The target is an HMA domain-containing protein from Xanthomonadaceae.

Target sequence: MEFHIRIAGPRVEVEAIKRRLLDLDPAGLVDLDADSGVLRVSTLAQPAELAGVLAAVGHPVAQRDIELQPSVCCGGCSG

Starting antibody Fv, numbered sequentially along each chain: VH: QVQLVQSGAEVKKPGASVKVSCKAFGYTFIYHIMHWVRQAPGQGLEWVGWILPYIGRANYAQKFQGRVTMTRDTSISTAYMELSRLRSDDTAVYYCAREDKSGESLDIWGQGTMVTVSS VL: DIQMTQSPSSVSASVGDRVTIACRASESIDSYLNWYQQRPGKAPQLLIYAASNLESGVPSRFSGSGSGTDFTLTINSLQPEDFATYYCQQFLKSPWTFGGGTKLEIK

Computed backbone of the complex, before any changes:
């Protein structure tokens, strides 16, 4: 699943977030879109666990602010 | 002043359980991961696990899986570690230690809690 | 798990000496390594984080170097208060693991 998180406030320590995500989900990916200020996270971790990681680096967010992105469906999808 | 204050020494019999507390002062408790590290007499440091205080999710070293439970009470800024089915080789000083905001180090340590397991 | 191996396990040195302590990781940990000092009867204290950065308040006679698998803590001009045990610790991934420690005795 892919999540987008709008980070309000100053700088985000993307590497610290990534290391903690990897503890929860070794296949997880984290990227900060510098243009939009949106953190993009691909993970099997739950939204509550993502909120916990963000809080641990000083950036608490509500779970509803962790926006699940639609999946891209290949073949078998209709309309 | 940032500090961690732990509960006092405990003496337990084999098969019992112990619950150690760690109260945080001077910082926002839920914004830092809390680790537990133990040290048997004359031995090195052994990582037990960590807890995300914001949500209460914990992660344990495999050696302790099934015997350790880490919890917290955010209303009193206190973390807990409970170790069950104690045996003599669990005799150690148990430390809580705060992870810094950058996620790089254990920058503040509690004073340690001696747990002695003897028949 | 990432195993951390320290050498030597103990060392005896005189005030003013230069002492070097080695730490080796079982796999590459980039620069994700810390050094702690533990004086007798006390909790550990952070000395160096991320291989080479001195924690605030740590004397400049302490330095760290290395990356990948091989790391070194160096104490230049050893002082009496440096009598302690030193631990390396990786923070790349859980479980965070410590080296076995190096006990430094000052003669």
């Amino acid at each position: 699943m892919e999540f987008h998180i709008r980070i309000a406030g100053p700088r985000v320590e993307v590497e610290a977030i990534k290391r903690r995500l990897l503890d929860l989900d070794p296949a997880g990916l984290v990227d900060l879109d510098a243009d939009s200020g949106v953190l993009r996270v691909s993970t099997l971790a739950q939204p509550a666990e993502l909120a916990g990681v963000l809080a641990a680096v000083g950036h608490p967010v509500a779970q509803r602010d962790i926006e699940l992105q639609p999946s891209v469906c290949c073949g078998g999808c209709s309309g | 002043q940032v500090q961690l204050v732990q509960s006092g020494a405990e003496v337990k019999k084999p098969g019992a359980s112990v619950k150690v507390s760690c109260k945080a002062f001077g910082y926002t408790f839920i914004y830092h991961i809390m680790h537990w590290v133990r040290q048997a007499p004359g031995q090195g440091l052994e990582w037990v696990g960590w807890i995300l205080p914001y949500i209460g999710r914990a992660n344990y070293a495999q050696k302790f899986q099934g015997r350790v439970t880490m919890t917290r009470d955010t209303s009193i800024s206190t973390a807990y570690m409970e170790l069950s089915r104690l045996r003599s080789d669990d005799t150690a000083v148990y430390y809580c230690a705060r992870e810094d905001k950058s996620g790089e180090s254990l920058d503040i340590w509690g004073q340690g809690t001696m747990v002695t397991v003897s028949s | 798990d990432i195993q951390m191996t320290q050498s030597p396990s103990s060392v005896s040195a005189s005030v003013g000496d230069r002492v070097t302590i080695a730490c080796r990781a079982s796999e590459s940990i980039d620069s994700y390594l810390n050094w702690y000092q533990q004086r007798p009867g006390k909790a550990p204290q952070l000395l160096i984080y991320a291989a080479s950065n001195l924690e605030s308040g740590v004397p400049s006679r302490f330095s760290g170097s290395g990356s990948g698998t091989d790391f070194t803590l160096t104490i230049n001009s050893l002082q009496p208060e440096d009598f302690a045990t030193y631990y390396c610790q990786q923070f790349l991934k859980s479980p965070w693991t410590f080296g076995g420690g190096t006990k430094l005795e000052i003669k």

Every structure and every change in binding described here is computed rather than measured.

The first step combines heavy-chain Tyr54→Leu and Lys101→Gln. The tyrosine, in CDR-H2, lies against Ala51, Gly52 and Ala55 on a target helix, while the lysine, in CDR-H3, only grazes target Ala56 and Val57. The predicted effect on target engagement is an improvement, and this becomes the working design. Leu54 just brushes the same helix, and Gln101 settles against target Val57. Shedding a bulky ring or a positive charge could each help, but the pair doesn't let us separate them.

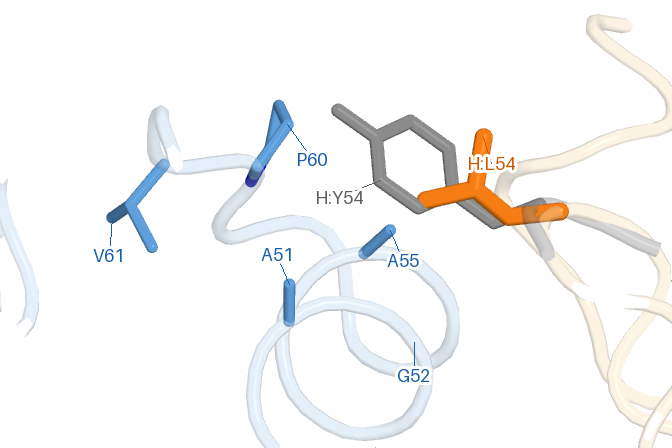
Heavy-chain Tyr54→Leu beside target Ala51, Gly52 and Ala55, with the old side chain gray, the new one orange and target residues blue. Only one of the repeated predictions is pictured each time, with dashes for its possible hydrogen bonds; the description keeps to bonds found in a majority of the models.

Next come heavy-chain Ile33→Ala and Ile55→Val. Ile33 rests on target Arg20 and Ala56, and Ile55 on target Ala48, Glu49 and Gly52. Once both are introduced, the modelled interaction strengthens, and both are carried forward. Ala33 hardly reaches its old partners, and Val55 keeps Ala48 and Gly52. Meanwhile heavy-chain Leu52 picks up target Arg20, and heavy-chain Leu54 picks up target Ala51. The smaller side chains may be letting their neighbours seat more closely.

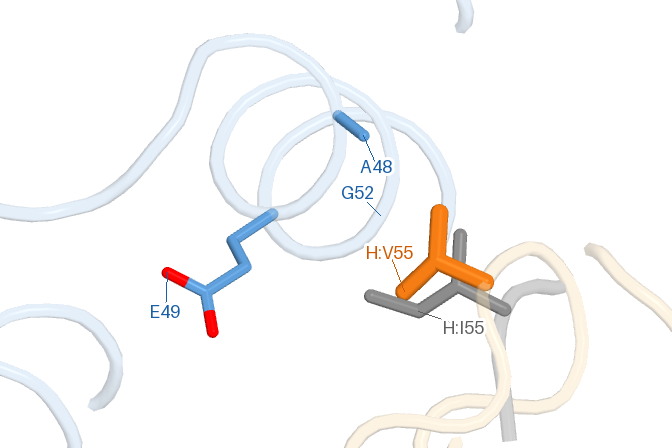
Heavy-chain Ile55→Val with target Ala48, Glu49 and Gly52.

Heavy-chain Tyr31→Leu replaces a CDR-H1 ring that now leans on target Pro60. With this mutation, binding is expected to be better, and it joins the working design. The leucine contacts target Ala55 as well as Pro60, so a branched aliphatic side chain probably fits this small nonpolar patch better than a flat ring.

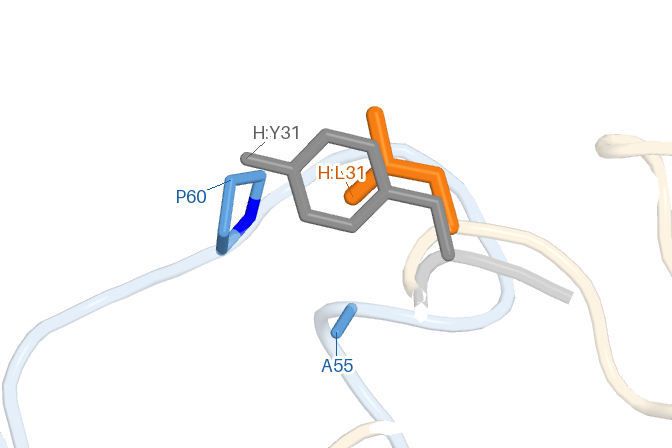
Heavy-chain Tyr31→Leu with target Ala55 and Pro60.

Light-chain Ser31→Asn changes a CDR-L1 residue with no consistent target contact. Here predicted binding is essentially unaffected, and the working design keeps its serine. The asparagine finds no steady partner either, which is presumably why the swap matters so little.

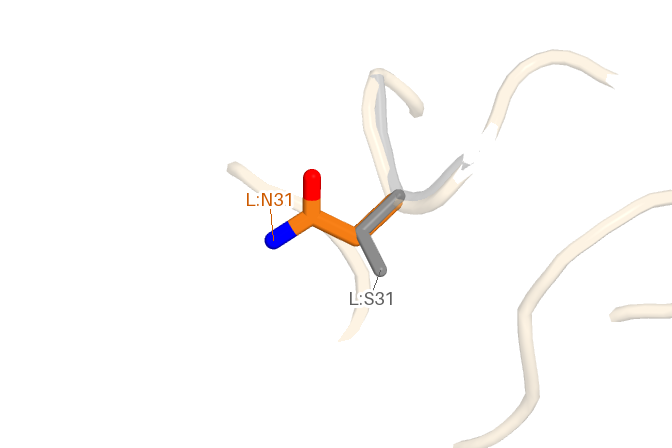
Light-chain Ser31→Asn, with no target residue near enough to draw.

Heavy-chain Glu99→Asp shortens the CDR-H3 acid that forms a salt bridge with target Arg20. The computed effect is a large reduction in engagement, so the glutamate stays. Aspartate still makes the bridge, but heavy-chain Leu52 comes off Arg20, and heavy-chain Asn59 now touches and hydrogen-bonds to target Asp23. My reading is that the interface has to shift to preserve the bridge with one less methylene, at a cost the new contacts don't repay.

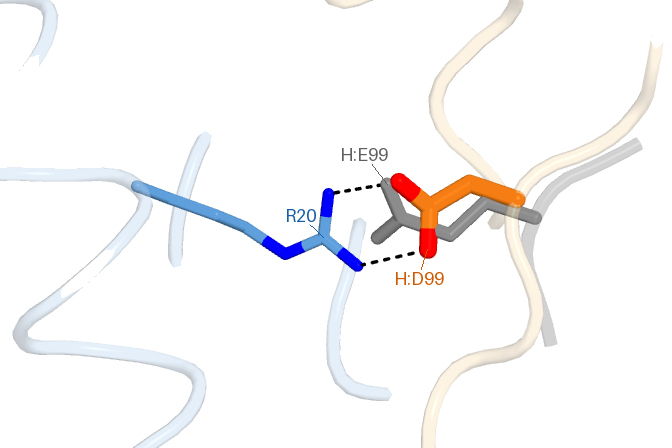
Heavy-chain Glu99→Asp with target Arg20.

Heavy-chain Arg57→Lys alters a CDR-H2 residue that lies along target Leu24 and pairs with target Glu49. With lysine in place, the predicted interaction persists about as before, and arginine is retained. Lysine keeps both the Leu24 contact and the salt bridge, and also rests against Glu49. Either long, positively tipped side chain seems able to do this job.

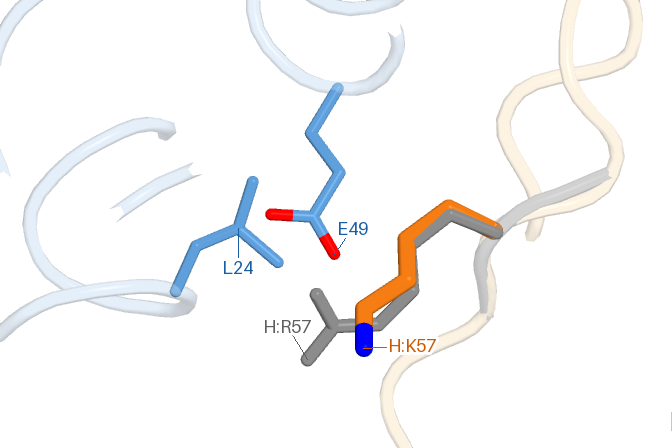
Heavy-chain Arg57→Lys with target Leu24 and Glu49.

Heavy-chain Ser102→Arg and Gly103→Ala come together in CDR-H3. The serine skims target Arg11, Glu13, Ala16 and Arg19, and the glycine backbone hydrogen-bonds to Arg19. If both are made, binding is expected to be poorer, so neither is kept. Both new residues make backbone hydrogen bonds to Arg19, and Ala103 meets target Ala16, but light-chain Phe91 loses its hold on Arg19. Added positive charge near target arginines could be responsible, as could a methyl group where the loop had glycine.

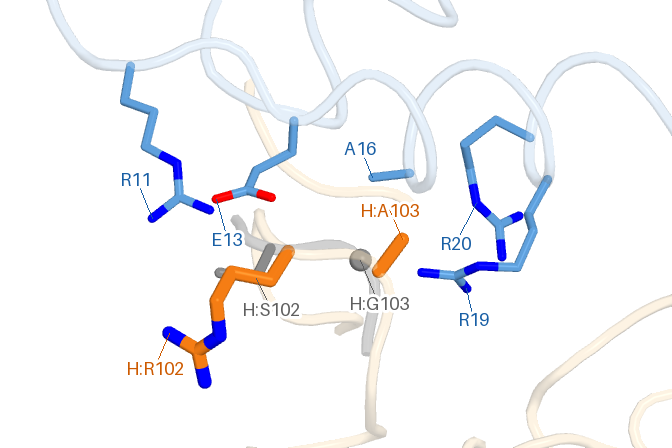
Heavy-chain Ser102→Arg and Gly103→Ala with target Arg11, Glu13, Ala16, Arg19 and Arg20.

The next step pairs heavy-chain Glu99→Gln with light-chain Ser94→Arg. The glutamate bridges to target Arg20, and the CDR-L3 serine hydrogen-bonds to target Asp23. Predicted binding suffers badly, and the pair is dropped. The antibody can't be placed reliably, so there are no new contacts to read. Neutralising Arg20's partner is a plausible cause, though the much larger light-chain residue may also interfere.

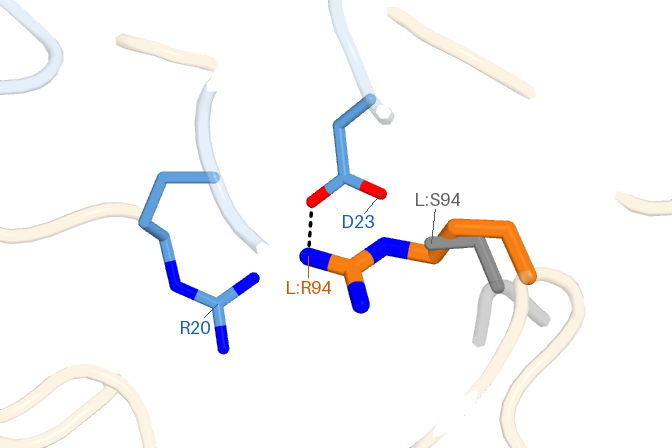
Light-chain Ser94→Arg with target Arg20 and Asp23.

Heavy-chain Val55→Thr is tried with light-chain Tyr32→Leu. In the working design the valine sits on target Gly52 and the tyrosine against target Arg19. Modelled engagement is sharply reduced, and both old residues stay. No dependable binding arrangement emerges. Threonine brings a hydroxyl to a nonpolar contact, and leucine removes an aromatic face from beside an arginine; either might account for the loss.

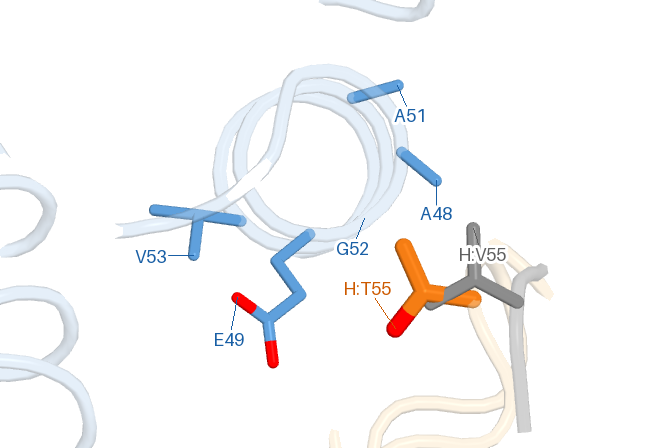
Heavy-chain Val55→Thr, laid onto the working design's pose, with target Ala48, Glu49, Ala51, Gly52 and Val53.

Heavy-chain Val55→Phe changes that same contact with target Gly52, this time alone. Once the ring is introduced, the predicted interaction weakens greatly, and valine is kept. The complex has no convincing geometry. Glycine leaves the helix backbone exposed for close approach, and a phenyl group probably needs more room than there is.

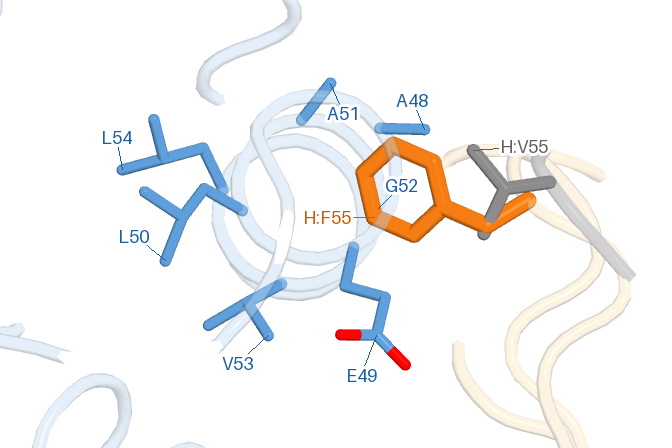
Heavy-chain Val55→Phe, laid onto the working design's pose, with target residues Ala48 through Leu54.

Heavy-chain Trp50→Glu replaces a CDR-H2 indole that spans target Arg20, Asp23 and Leu24 and hydrogen-bonds to Asp23. If this mutation is made, binding is expected to be far poorer, so tryptophan remains. The variant's position on the target is uncertain. Glutamate lacks both the broad surface and the hydrogen-bond donor, and its charge would likely repel Asp23.

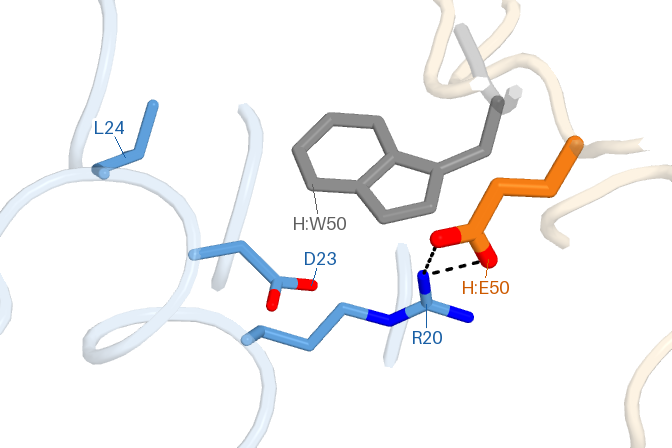
Heavy-chain Trp50→Glu with target Arg20, Asp23 and Leu24.

Heavy-chain Ile30→Thr and light-chain Leu92→Ser change residues that lightly brush target Ala55 and Arg19, respectively. For this pair, computed binding is little affected, and the working design stands. The new residues make the same glancing contacts, suggesting that neither position needs to be hydrophobic. Light-chain Tyr32 does lose target Arg19, and light-chain Ser94 its hydrogen bond to target Asp23; the contacts don't explain why that costs so little.

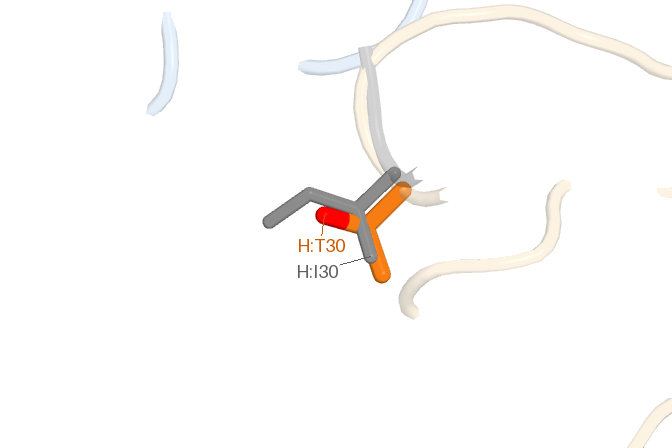
Heavy-chain Ile30→Thr, with no target residue close enough to show.

Heavy-chain Leu52→Val comes with light-chain Phe91→Tyr. The leucine nestles among target Arg20, Gly52 and Val53, and the phenylalanine lies against target Arg19. The predicted effect is a steep drop in engagement, and neither mutation is adopted. The resulting complex is too uncertain to interpret. Valine may be too short to span its site, or the added hydroxyl may be hard to accommodate.

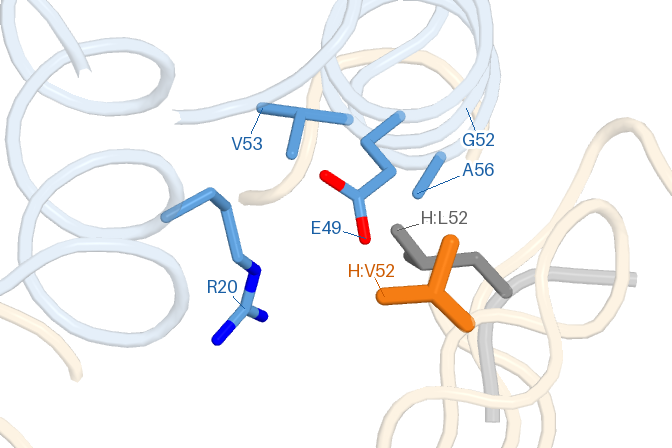
Heavy-chain Leu52→Val with target Arg20, Glu49, Gly52, Val53 and Ala56.

Heavy-chain Gln101→Arg and Glu104→Gln both make CDR-H3 more positive. Gln101 now only skirts target Glu13, Ala56, Val57 and Gly58, and Glu104 just reaches target Arg19. With the two introduced, the modelled interaction weakens, and they are set aside. Arg101 gains a backbone-to-backbone hydrogen bond with Gly58 and Gln104 still grazes Arg19, but heavy-chain Leu54 loses its contact with target Ala55. As with the arginine at heavy-chain 102, extra positive charge may sit poorly near the target's arginines.

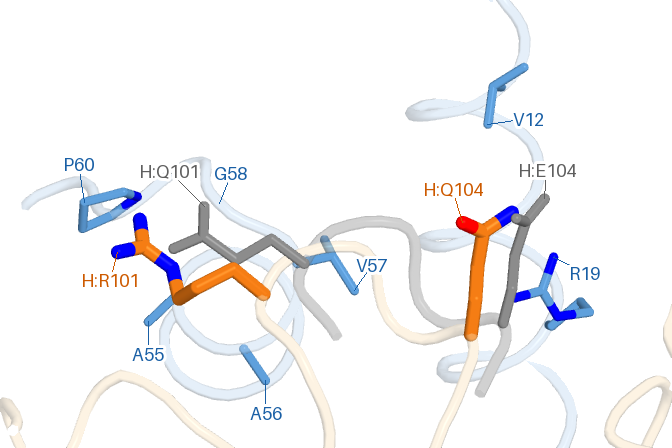
Heavy-chain Gln101→Arg and Glu104→Gln with target residues including Arg19, Ala56, Val57 and Gly58.

Heavy-chain Arg57→Phe returns to the residue that touches target Leu24 and bridges to target Glu49. With phenylalanine there, binding is expected to be poorer, so arginine stays. The ring keeps Leu24, but the salt bridge is gone and heavy-chain Trp50 loses its own Leu24 contact. Since lysine is tolerated, the positive charge appears to matter here.

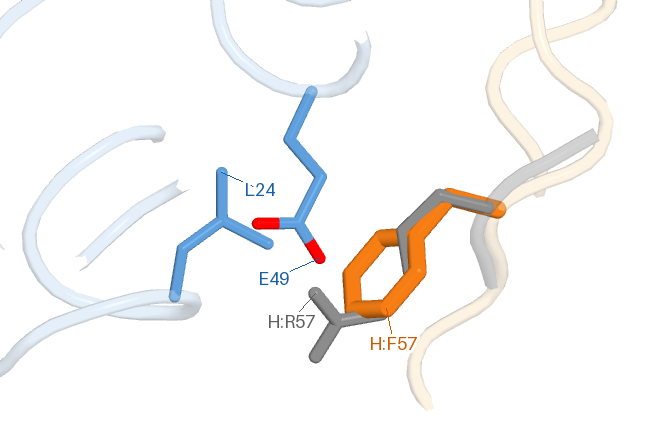
Heavy-chain Arg57→Phe with target Leu24 and Glu49.

Heavy-chain Leu52→Thr is a single mutation at the contact with target Arg20, Gly52 and Val53. In this case predicted binding suffers severely, and leucine is retained. No trustworthy placement results. Threonine, like the valine tried earlier, is shorter and branches at the beta carbon, which suggests that the site needs leucine's reach; the hydroxyl may add to the penalty.

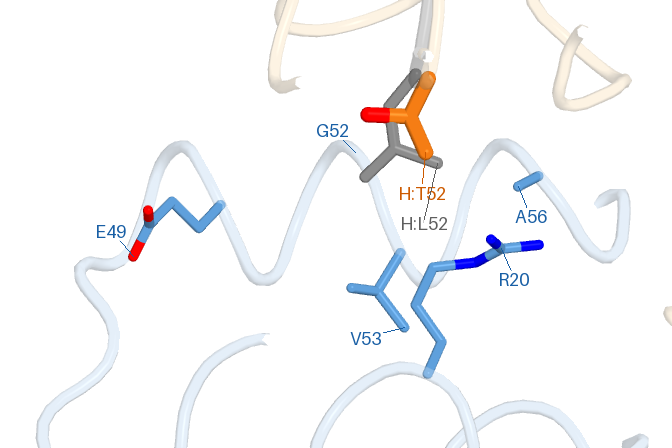
Heavy-chain Leu52→Thr, laid onto the working design's pose, with target Arg20, Glu49, Gly52, Val53 and Ala56.

Heavy-chain His32→Ile changes a CDR-H1 residue in only slight contact with target Ala55 and Ala56. Computed engagement falls far below that of the working design, so histidine stays. The variant has no well-defined binding mode, and such light contacts don't explain the loss. The histidine may help shape the loop.

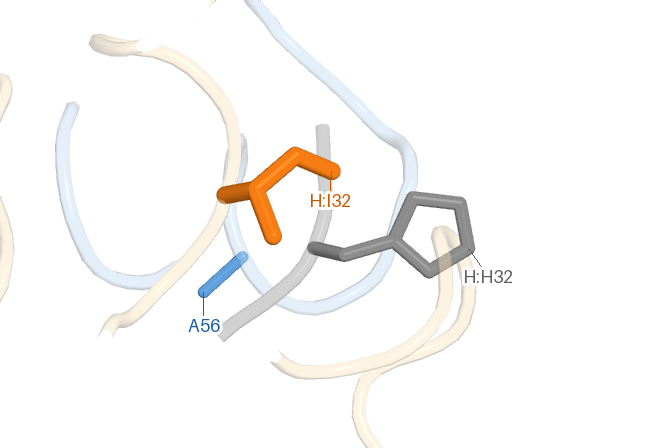
Heavy-chain His32→Ile with target Ala56.

The best design overall is the one reached at the third step, carrying heavy-chain Tyr31→Leu, Ile33→Ala, Tyr54→Leu, Ile55→Val and Lys101→Gln. It is predicted to bind far better than the starting antibody, with moderate confidence in the modelled interface.

Final sequence: VH: QVQLVQSGAEVKKPGASVKVSCKAFGYTFILHAMHWVRQAPGQGLEWVGWILPLVGRANYAQKFQGRVTMTRDTSISTAYMELSRLRSDDTAVYYCAREDQSGESLDIWGQGTMVTVSS VL: DIQMTQSPSSVSASVGDRVTIACRASESIDSYLNWYQQRPGKAPQLLIYAASNLESGVPSRFSGSGSGTDFTLTINSLQPEDFATYYCQQFLKSPWTFGGGTKLEIK

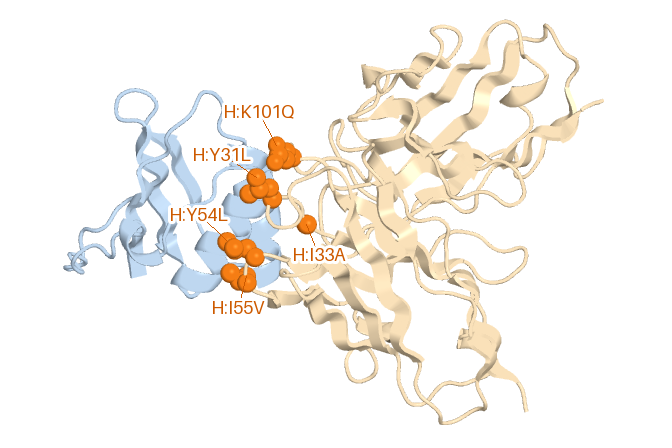
The whole final complex, with the target pale blue, the binder pale orange and side chains that differ from the start as orange spheres.

Against this target, the predictions favor compact aliphatic side chains over the patch formed by its Gly52, Val53, Ala55 and Pro60. That means leucine at heavy-chain 31 and 52, along with leucine at 54, valine at 55 and a small alanine at 33, though those three arrive only in paired mutations. The target's charged residues call for closely matched partners: heavy-chain Glu99, at its full length, for Arg20; heavy-chain Trp50 across Arg20, Asp23 and Leu24; and arginine or lysine at heavy-chain 57 for Glu49. The heavy-chain Gly103 backbone and the rings of light-chain Tyr32 and Phe91 meet target Arg19, and light-chain Ser94 hydrogen-bonds to target Asp23, although the Tyr32 and Ser94 contacts can lapse at little predicted cost.

In the heavy chain, the predictions argue against a bulky ring at 55, a short beta-branched residue at 52, a shorter acid at 99, an acid at 50, loss of the charge at 57 and, more tentatively, added positive charge in CDR-H3. They also favor keeping heavy-chain His32, however little of the target it touches.